# A Nanobody at the Helix and Strand Face of a Phage ABA Sandwich Protein

The target is a phage ABA sandwich domain-containing protein from Rhizobium, and the binder is a nanobody of 115 residues. Every structure and outcome below is computed, not measured: the effect of each mutation is inferred from how a structure prediction model rates the interface.

Target sequence: MGVHDTIKALLSTKQGSRDLDLEVAAIFGWSTAKVETPDKASGFLVYKTVWIDPKTSQPGFVPHYTTDLQAGYDLSAELSPQGAVAVVIESDASRATFEGEDPIYHPDPAVALCIACLTYASRHA

Starting binder sequence: QVQLQESGGGLVQPGGSLRLSCAASGSISSLNRMGWYRQPPGKQREWVATIVRVGLPYYADSVKGRFAISRDNAKNTVYLQMNDLKPEDTAVYYCNARRDDVSSWGQGTQVTVSS

Folding the sequences together gives this model.
């Protein structure tokens, strides 16, 4: 199961990563596409992989979900626009809590919030 | 590859409603997203709405508040409820499904809004 595997990976890391950002993105609807682009050296068309933002259906930049707390907050606001979300930040212990849900603990607050978003989404999908 | 079959198109007066259905040949619960696109007469295909794997819906600005996308995982079907239809909504509507970089398209269903 993709969601539970990603939660497990996030729980087992001390900090986020770009690879984890992409795993989170895929769960929340980002997909890949190949686009033709001229190769600068040869001039021949080659395919480049881009990520497609589900909110626009256009190429976009996958947010730094697992390292940027603002990106996780934006995701939480999409998931629960009327509910409260709390993040308690401590030097090596943090937690993230959606209203009415159990807290998610992780040393990194951005990772904690990502796990909370994934957990919330899996329960309300 | 999932096979997609649209239905529910037709002729409707302005202000009317239609519900489009898109039946998939297999499970839709693992797809990254499903969505609706439309191609108005003489124009390029344009995005209408998306529903992602976790159930969040997204809409083009031109249809927000009038269209609603939903899904039924048990029936492997995605719906587009279209309310307050306008002549500019006239188009062939296509269902799309994506898993990773693989995209599947339906054959399209005609929606005509005529005063």
């Amino acid at each position: 199961m993709g969601v539970h595997d990603t939660i497990k990976a996030l729980l087992s890391t001390k900090q986020g990563s770009r690879d984890l950002d992409l795993e989170v993105a895929a769960i929340f609807g980002w997909s890949t596409a190949k686009v033709e682009t001229p190769d600068k050296a040869s001039g021949f068309l080659v395919y480049k992989t881009v990520w497609i933002d589900p909110k626009t259906s256009q190429p976009g930049f996958v947010p730094h979900y697992t390292t940027d707390l603002q990106a996780g907050y934006d995701l939480s606001a999409e998931l629960s626009p009327q509910g409260a979300v709390a993040v308690v930040i401590e030097s090596d212990a943090s937690r993230a809590t959606f209203e009415g849900e159990d807290p998610i603990y992780h040393p990194d607050p951005a990772v904690a919030l990502c796990i909370a978003c994934l957990t919330y989404a899996s329960r309300h999908a | 590859q999932v096979q997609l079959q649209e239905s529910g198109g037709g002729l409707v007066q302005p202000g009317g409603s239609l519900r489009l259905s898109c039946a998939a040949s297999g499970s839709i619960s693992s797809l990254n997203r499903m969505g609706w696109y439309r191609q108005p007469p003489g124009k390029q295909r344009e995005w209408v709405a998306t529903i992602v794997r976790v159930g969040l819906p997204y809409y083009a600005d031109s249809v927000k508040g009038r269209f609603a996308i939903s899904r039924d995982n048990a029936k492997n079907t995605v719906y587009l409820q279209m309310n307050d239809l306008k002549p500019e909504d006239t188009a062939v509507y296509y269902c799309n499904a994506r898993r990773d970089d693989v995209s599947s398209w339906g054959q399209g269903t005609q929606v005509t809004v005529s005063s």

Both chains are numbered sequentially from their first residue, so binder positions do not follow an antibody numbering scheme.

## The site and the starting contacts

The target offers a mixed surface. A helix ends in Ala26, Ile27 and Phe28, a loop carries Gly29 and Trp30, and a strand runs through Ser31, Thr32, Ala33 and Lys34. Nearby lie Ile52, the loop from Pro54 to Ser57, the helical pair Glu78 and Leu79, and Ala121 near the C-terminus.

The starting nanobody meets this surface with all three of its variable loops (CDRs). In CDR1, Asn32 hydrogen-bonds to the backbone of target Ala26 and Arg33 to Ser31. In CDR2, Val52 lies against Phe28, Gly29 and Pro54, Val54 against Phe28 and Ala121, and Leu56 against Leu79. Tyr58 rests on Pro54 and Lys55 and hydrogen-bonds to Glu78. Arg98 in CDR3 hydrogen-bonds to Ser31 and to the backbone of Thr32, while the framework residue Trp47 covers Lys55, Thr56 and Ser57.

## CDR1 and CDR2 over the glycine and proline loops

The binding outcome for R33K/Y58E, with the starting design as the point of comparison, is predicted to be a loss, so the starting design is kept. Arg33 (CDR1) had its hydrogen bond to target Ser31, and Tyr58 (CDR2) its packing on Pro54 and Lys55 and its bond to Glu78. Neither replacement is placed with confidence. One likely problem is that Glu58 brings a negative charge towards the negative Glu78, though the two mutations are not separated.

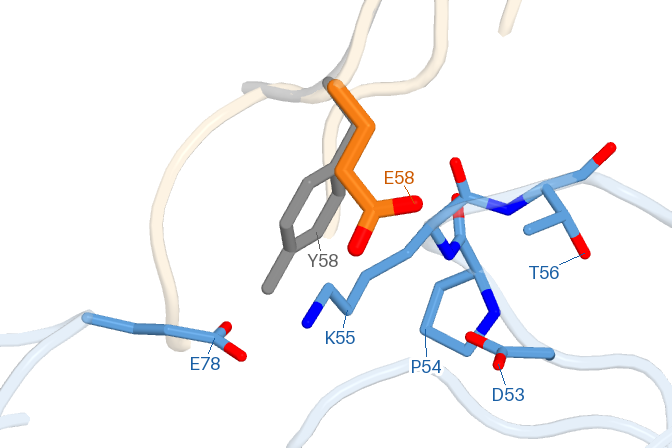
Y58E laid onto the earlier design's pose, with the old side chain in gray, the new one in orange and target residues Asp53, Pro54, Lys55, Thr56 and Glu78 in blue. These views use one predicted model apiece and draw its polar contacts as dashes; the description keeps to bonds found in a majority of the models.

The T50M/D101T variant is modelled as engaging the target less strongly than the best design so far does, and it is not carried forward. Thr50 (CDR2) only grazed target Pro54 and Ser57, and Asp101 (CDR3) only grazed Thr32 and Lys34. The new side chains have no reliable position. Losing a negative charge near Lys34 may contribute, but such slight contacts explain little.

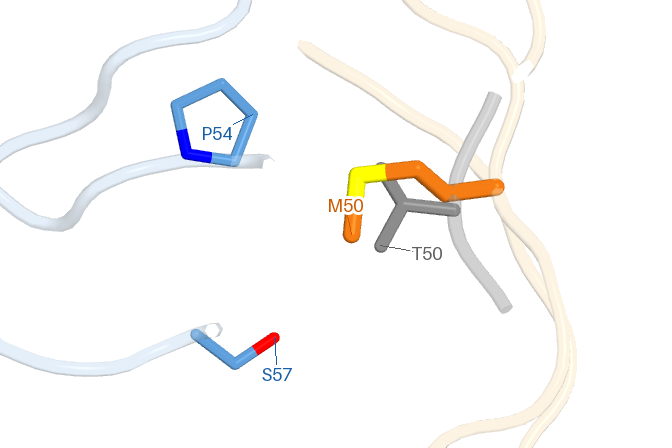
T50M, with target residues Pro54 and Ser57.

V52T likely makes the nanobody, relative to the best design so far, a tighter binder by prediction, and it becomes the new best. Val52 (CDR2) touched target Phe28, Gly29 and Pro54; Thr52 keeps the first two and gives up Pro54. The two side chains are similar in size, and threonine adds a hydroxyl. The contacts, one fewer than before, do not explain the gain.

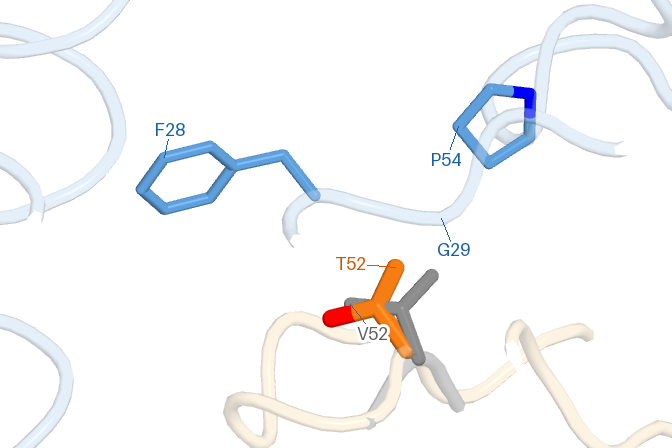
V52T, with target residues Phe28, Gly29 and Pro54.

L31F/R33T is worth a look, because it is predicted to improve binding by a large margin; both mutations are carried forward. Position 31 (CDR1) has no steady target contact before or after. At position 33, the hydrogen bond from Arg33 to target Ser31 disappears, and Thr33 sits against Gly29 instead. A small side chain plausibly suits that spot better than a long charged one, but the gain belongs to the pair.

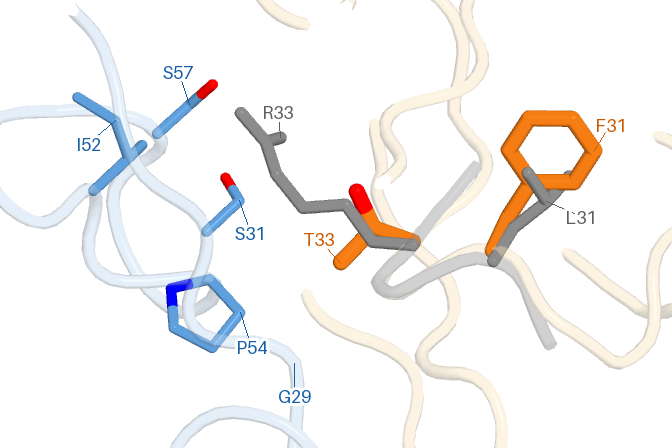
R33T and L31F, with target residues Gly29, Ser31, Ile52, Pro54 and Ser57.

## The helix ends and the proline loop

Given N32L/R53K, the model would expect binding that is greatly diminished, and the best design so far stands. Asn32 (CDR1) hydrogen-bonded to the backbone of target Ala26 and Trp30 and packed on Ser31. Leu32 still packs on Ala26 and Ser31, but its side chain cannot hydrogen-bond, which probably costs the design. Arg53 (CDR2) lay against Ile27, whereas Lys53 makes only light contact with Met1 and Ile27. Tyr58 gains packing on Glu78, evidently without making up the difference.

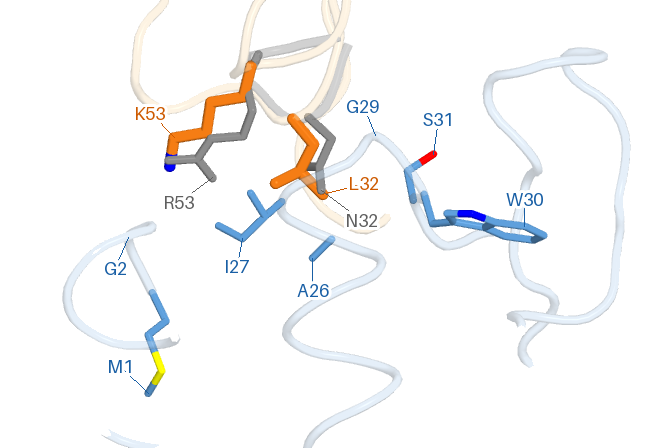
N32L and R53K, with target residues Met1, Gly2, Ala26, Ile27, Gly29, Trp30 and Ser31.

If we introduce Y58F/D100K, what we will see, according to the model, is much looser binding, and the pair is dropped. Phe58 (CDR2) keeps the packing on target Pro54 and Lys55 but loses the hydrogen bond to Glu78. Lys100 (CDR3) retains the backbone-to-backbone hydrogen bond that Asp100 made with Thr32. Asn32 also loses its bond to the backbone of Ala26 and its packing on Ser31. The missing Tyr58 hydroxyl is a likely factor, but this pair cannot isolate it.

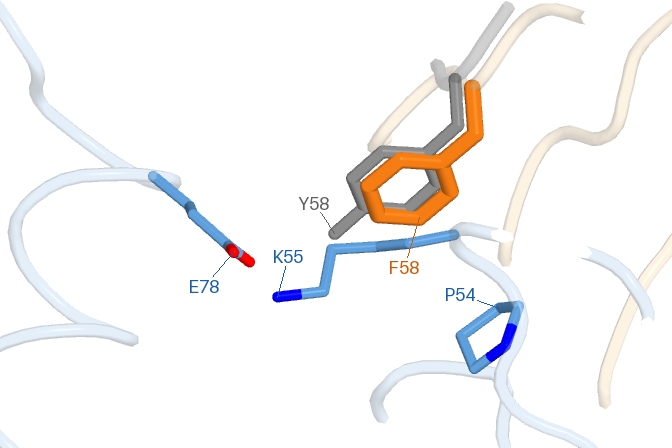
Y58F, with target residues Pro54, Lys55 and Glu78.

The binding outcome for T52Q/D101T, with the best design so far as the point of comparison, is predicted to be a large loss, and neither mutation is kept. Thr52 (CDR2) packed on target Phe28 and Gly29. Asp101 (CDR3) packed on Thr32 and hydrogen-bonded to it through its own backbone. Neither new side chain settles into a dependable position. Glutamine may simply be too long for the space beside Phe28 and Gly29, though the share of each mutation is unknown.

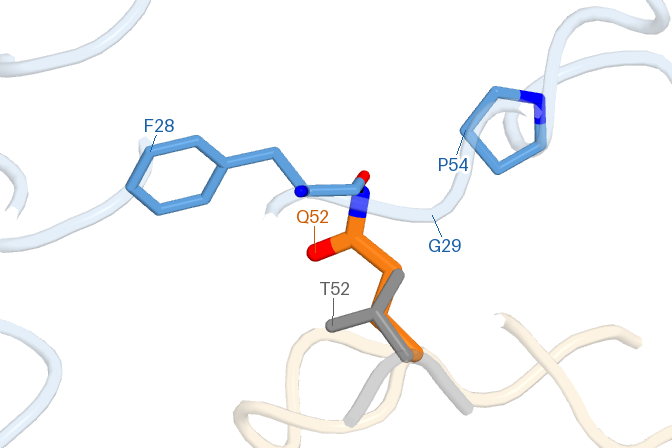
T52Q, with target residues Phe28, Gly29 and Pro54.

The V54Y/L56S variant is expected to engage the target less strongly than the best design so far does, which therefore remains in place. Both positions are in CDR2. Val54 packed on target Phe28 and Ala121; Tyr54 leaves Phe28 and spreads over Val3, Ile27, Ala121, Ser122 and Ala125. Leu56 packed on Leu79, which Ser56 scarcely reaches, and Arg53 loses Ile27. Small, polar serine is probably a poor partner for Leu79, and the wider reach of Tyr54 does not rescue the pair.

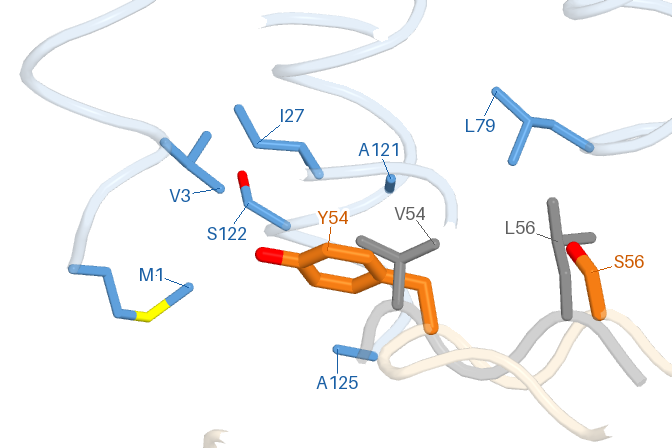
V54Y and L56S, with target residues Met1, Val3, Ile27, Leu79, Ala121, Ser122 and Ala125.

## CDR3 along the strand, with its CDR1 and CDR2 neighbors

T50G/R98E likely makes the nanobody, relative to the best design so far, a much looser binder in the model's estimate, and it is set aside. Thr50 (CDR2) made slight contact with target Pro54, and Gly50 makes none. Arg98 (CDR3) lightly touched Ser31 and Ile52; the shorter, oppositely charged Glu98 touches only Ser31. Asp101 gains a backbone-to-backbone hydrogen bond with Thr32 and packing on Lys34, while Asn32 loses its bond to the backbone of Ala26. That last loss may matter, but the mutations are not separated.

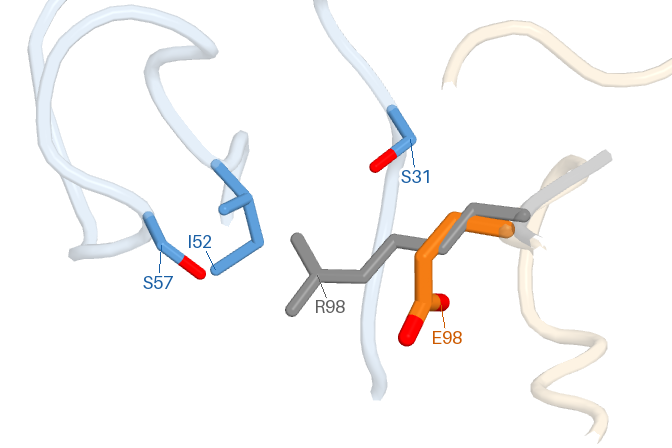
R98E, with target residues Ser31, Ile52 and Ser57.

T33Y/R98L is worth a look, because it is predicted to impair binding severely; the best design so far is unchanged. Thr33 (CDR1) packed on target Gly29, and Arg98 (CDR3) lightly touched Ser31 and Ile52. Neither replacement has a trustworthy position. Tyrosine is far bulkier than threonine and may not fit against Gly29, but Leu98 could share the blame.

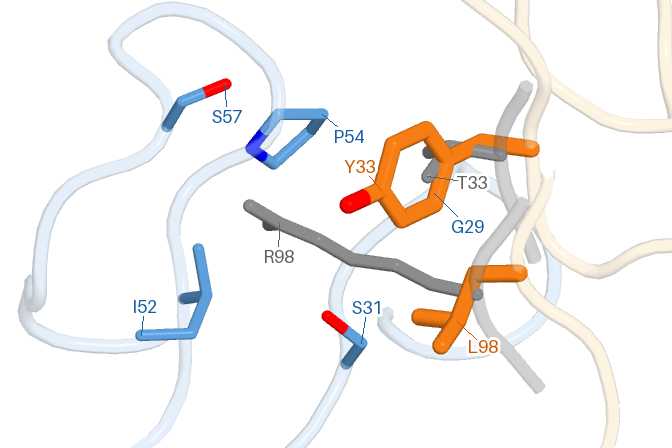
R98L and T33Y, with target residues Gly29, Ser31, Ile52, Pro54 and Ser57.

Given D100N, the model would expect binding that is essentially unaltered, and the mutation is not carried forward. Asp100 (CDR3) shared a backbone-to-backbone hydrogen bond with target Thr32, whereas Asn100 only brushes Ser31 and Thr32. The two side chains are close in size, so the result suggests that the negative charge is not essential here.

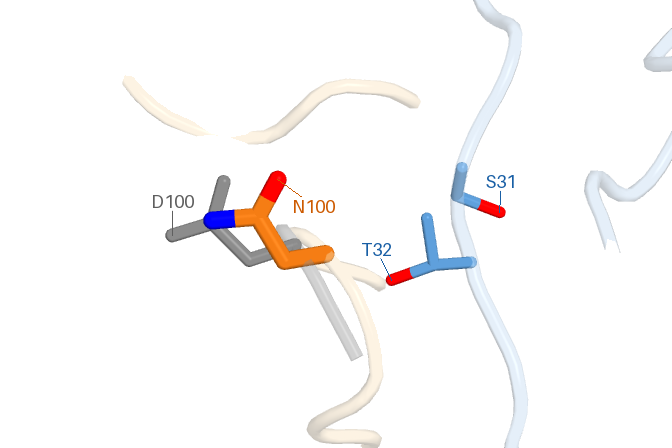
D100N, with target residues Ser31 and Thr32.

If we introduce Y58F, what we will see, by prediction, is far looser binding, and Tyr58 stays. This CDR2 mutation stands alone. Phe58 packs on target Pro54 and Lys55 just as Tyr58 did, and the one listed change is the lost hydrogen bond to Glu78. The ring alone therefore seems insufficient, and the hydroxyl appears to matter a great deal.

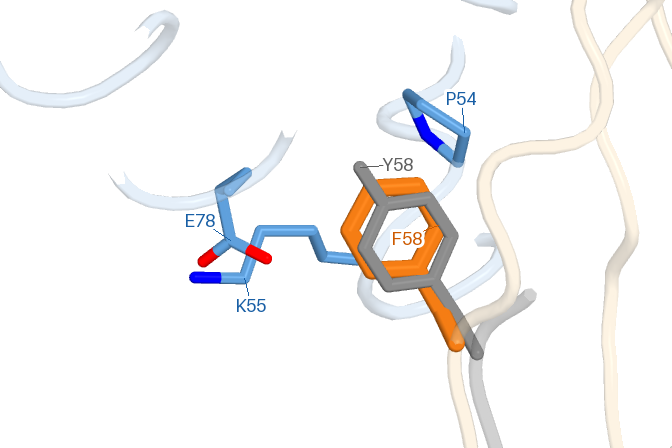
Y58F, with target residues Pro54, Lys55 and Glu78.

The binding outcome for T33V/R98I, with the best design so far as the point of comparison, is predicted to be a loss, and both original residues remain. Val33 (CDR1) grazes target Gly29 and Ser31 where Thr33 packed on Gly29. Ile98 (CDR3) packs on Ser31 but no longer touches Ile52, and Asn32 loses its packing on Ser31. Valine nearly matches threonine in size but lacks the hydroxyl, so polarity may count at position 33; the pairing leaves that open.

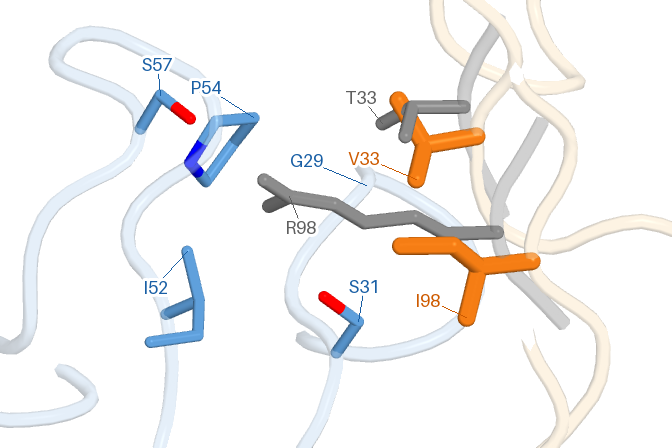
R98I and T33V, with target residues Gly29, Ser31, Ile52, Pro54 and Ser57.

The R99K variant is modelled as engaging the target about as strongly as the best design so far does, and it is not adopted. Position 99 (CDR3) has no steady target contact with either residue. The swap also preserves the positive charge, so a neutral result is unsurprising.

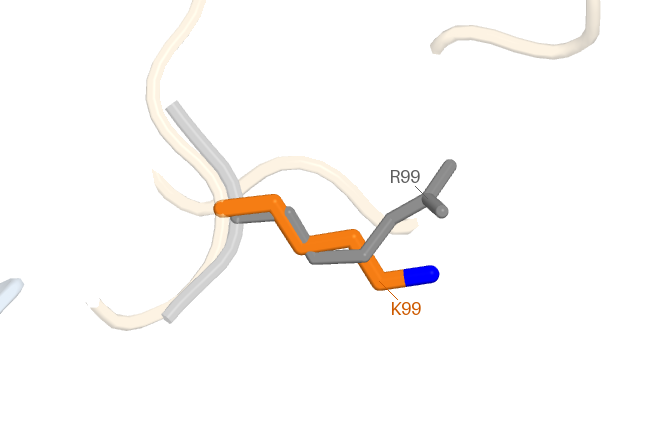
R99K, with no target residue close enough to be drawn.

## CDR2 beside Phe28, and the tips of CDR1 and CDR3

T52V likely makes the nanobody, relative to the best design so far, a looser binder by the model's reckoning, and Thr52 is retained. Val52 (CDR2) holds target Phe28 and Gly29 and regains Pro54, while Arg53 loses its packing on Ile27. As the reverse of V52T, this single mutation supports a preference for threonine. Its polarity may be the reason, although no hydrogen bond from it is seen.

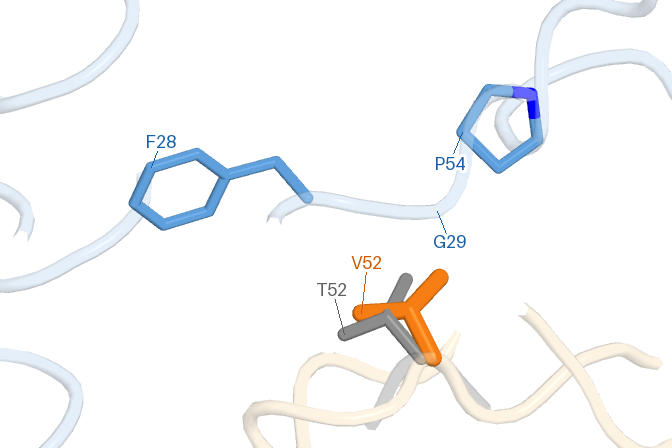
T52V, with target residues Phe28, Gly29 and Pro54.

S30G/D100N is worth a look, because it is predicted to improve binding; both mutations are carried forward into a new best design. Position 30 (CDR1) has no steady target contact before or after. Asn100 (CDR3) now hydrogen-bonds to target Thr32, including its backbone, and packs on it. Asp101 gains hydrogen bonds to Thr32 and packing on Lys34, while Asn32 loses its bond to the backbone of Ala26. The added polar contacts probably help. Since D100N alone is neutral, S30G or the combination seems to matter, but S30G is never tested by itself.

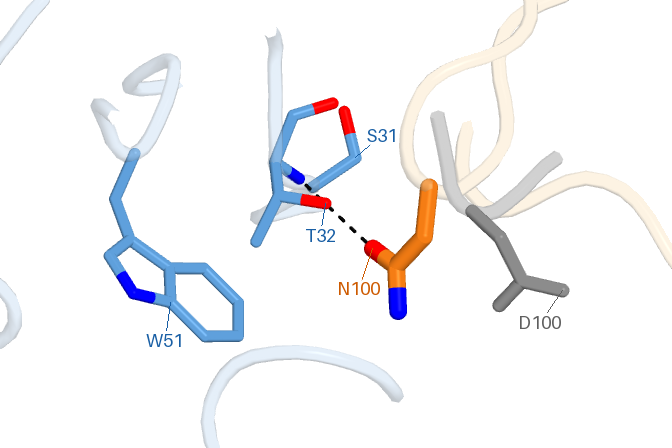
D100N, with target residues Ser31, Thr32 and Trp51.

Given T33M/V54K, the model would expect binding that is strongly diminished, and the best design so far is kept. Thr33 (CDR1) packed on target Gly29, and Val54 (CDR2) on Phe28 and Ala121. Neither new side chain has a clear position. Placing charged lysine beside nonpolar Phe28 and Ala121 is a likely cost, with the larger Met33 a possible second one.

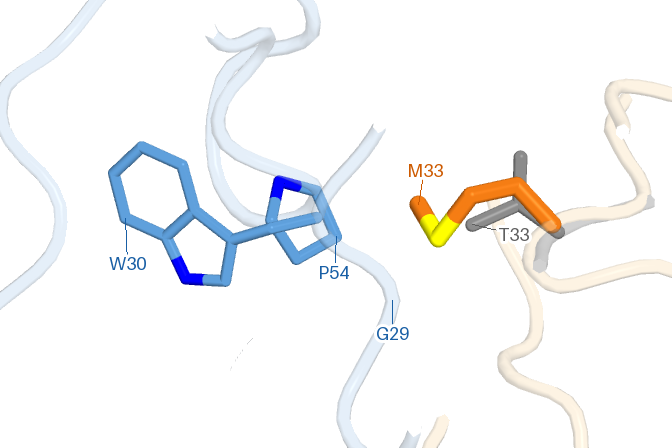
T33M laid onto the earlier design's pose, with target residues Gly29, Trp30 and Pro54.

The overall best is thus the design carrying S30G, L31F, R33T, V52T and D100N, predicted to bind far better than the start.

Final binder sequence: QVQLQESGGGLVQPGGSLRLSCAASGSISGFNTMGWYRQPPGKQREWVATITRVGLPYYADSVKGRFAISRDNAKNTVYLQMNDLKPEDTAVYYCNARRNDVSSWGQGTQVTVSS

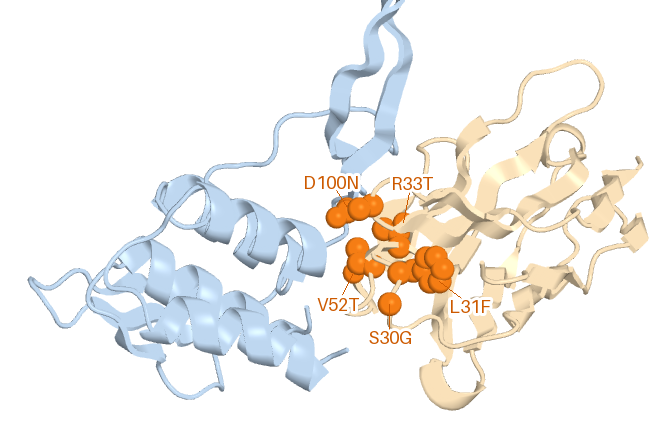
The whole final complex, with the target in pale blue, the binder in pale orange and the side chains that differ from the start as orange spheres.

## What this target wants from a binder

The predictions favor a CDR2 that matches the target residue by residue. Position 58 has the clearest evidence: it needs tyrosine, whose ring covers Pro54 and Lys55 and whose hydroxyl accompanies the bond to Glu78. Phenylalanine alone costs much, and glutamate fares worse in a pair. Position 52 favors threonine over valine beside Phe28 and Gly29, in both directions of the swap, and glutamine is best avoided. Small nonpolar Val54 and Leu56 suit Phe28, Ala121 and Leu79; tyrosine or lysine at 54 and serine at 56 appear only in losing pairs.

In CDR1, the predictions favor a hydrogen-bonding Asn32 near the end of the first helix and a small, polar Thr33 against Gly29. Bulky or purely nonpolar replacements at 33 do poorly, though always alongside another mutation. In CDR3, Arg98 is best left alone, since glutamate, leucine and isoleucine all accompany losses. Asp101, near Thr32 and Lys34, also looks worth keeping, with the same caution. Asn100 can bond to Thr32, but its benefit shows only together with Gly30. Position 99 tolerates lysine and offers little leverage.

The broader lesson is to match polarity and size locally, and not to count contacts: V52T gives up a neighbor and is still predicted to gain, while V54Y/L56S reaches more residues through Tyr54 and is predicted to lose.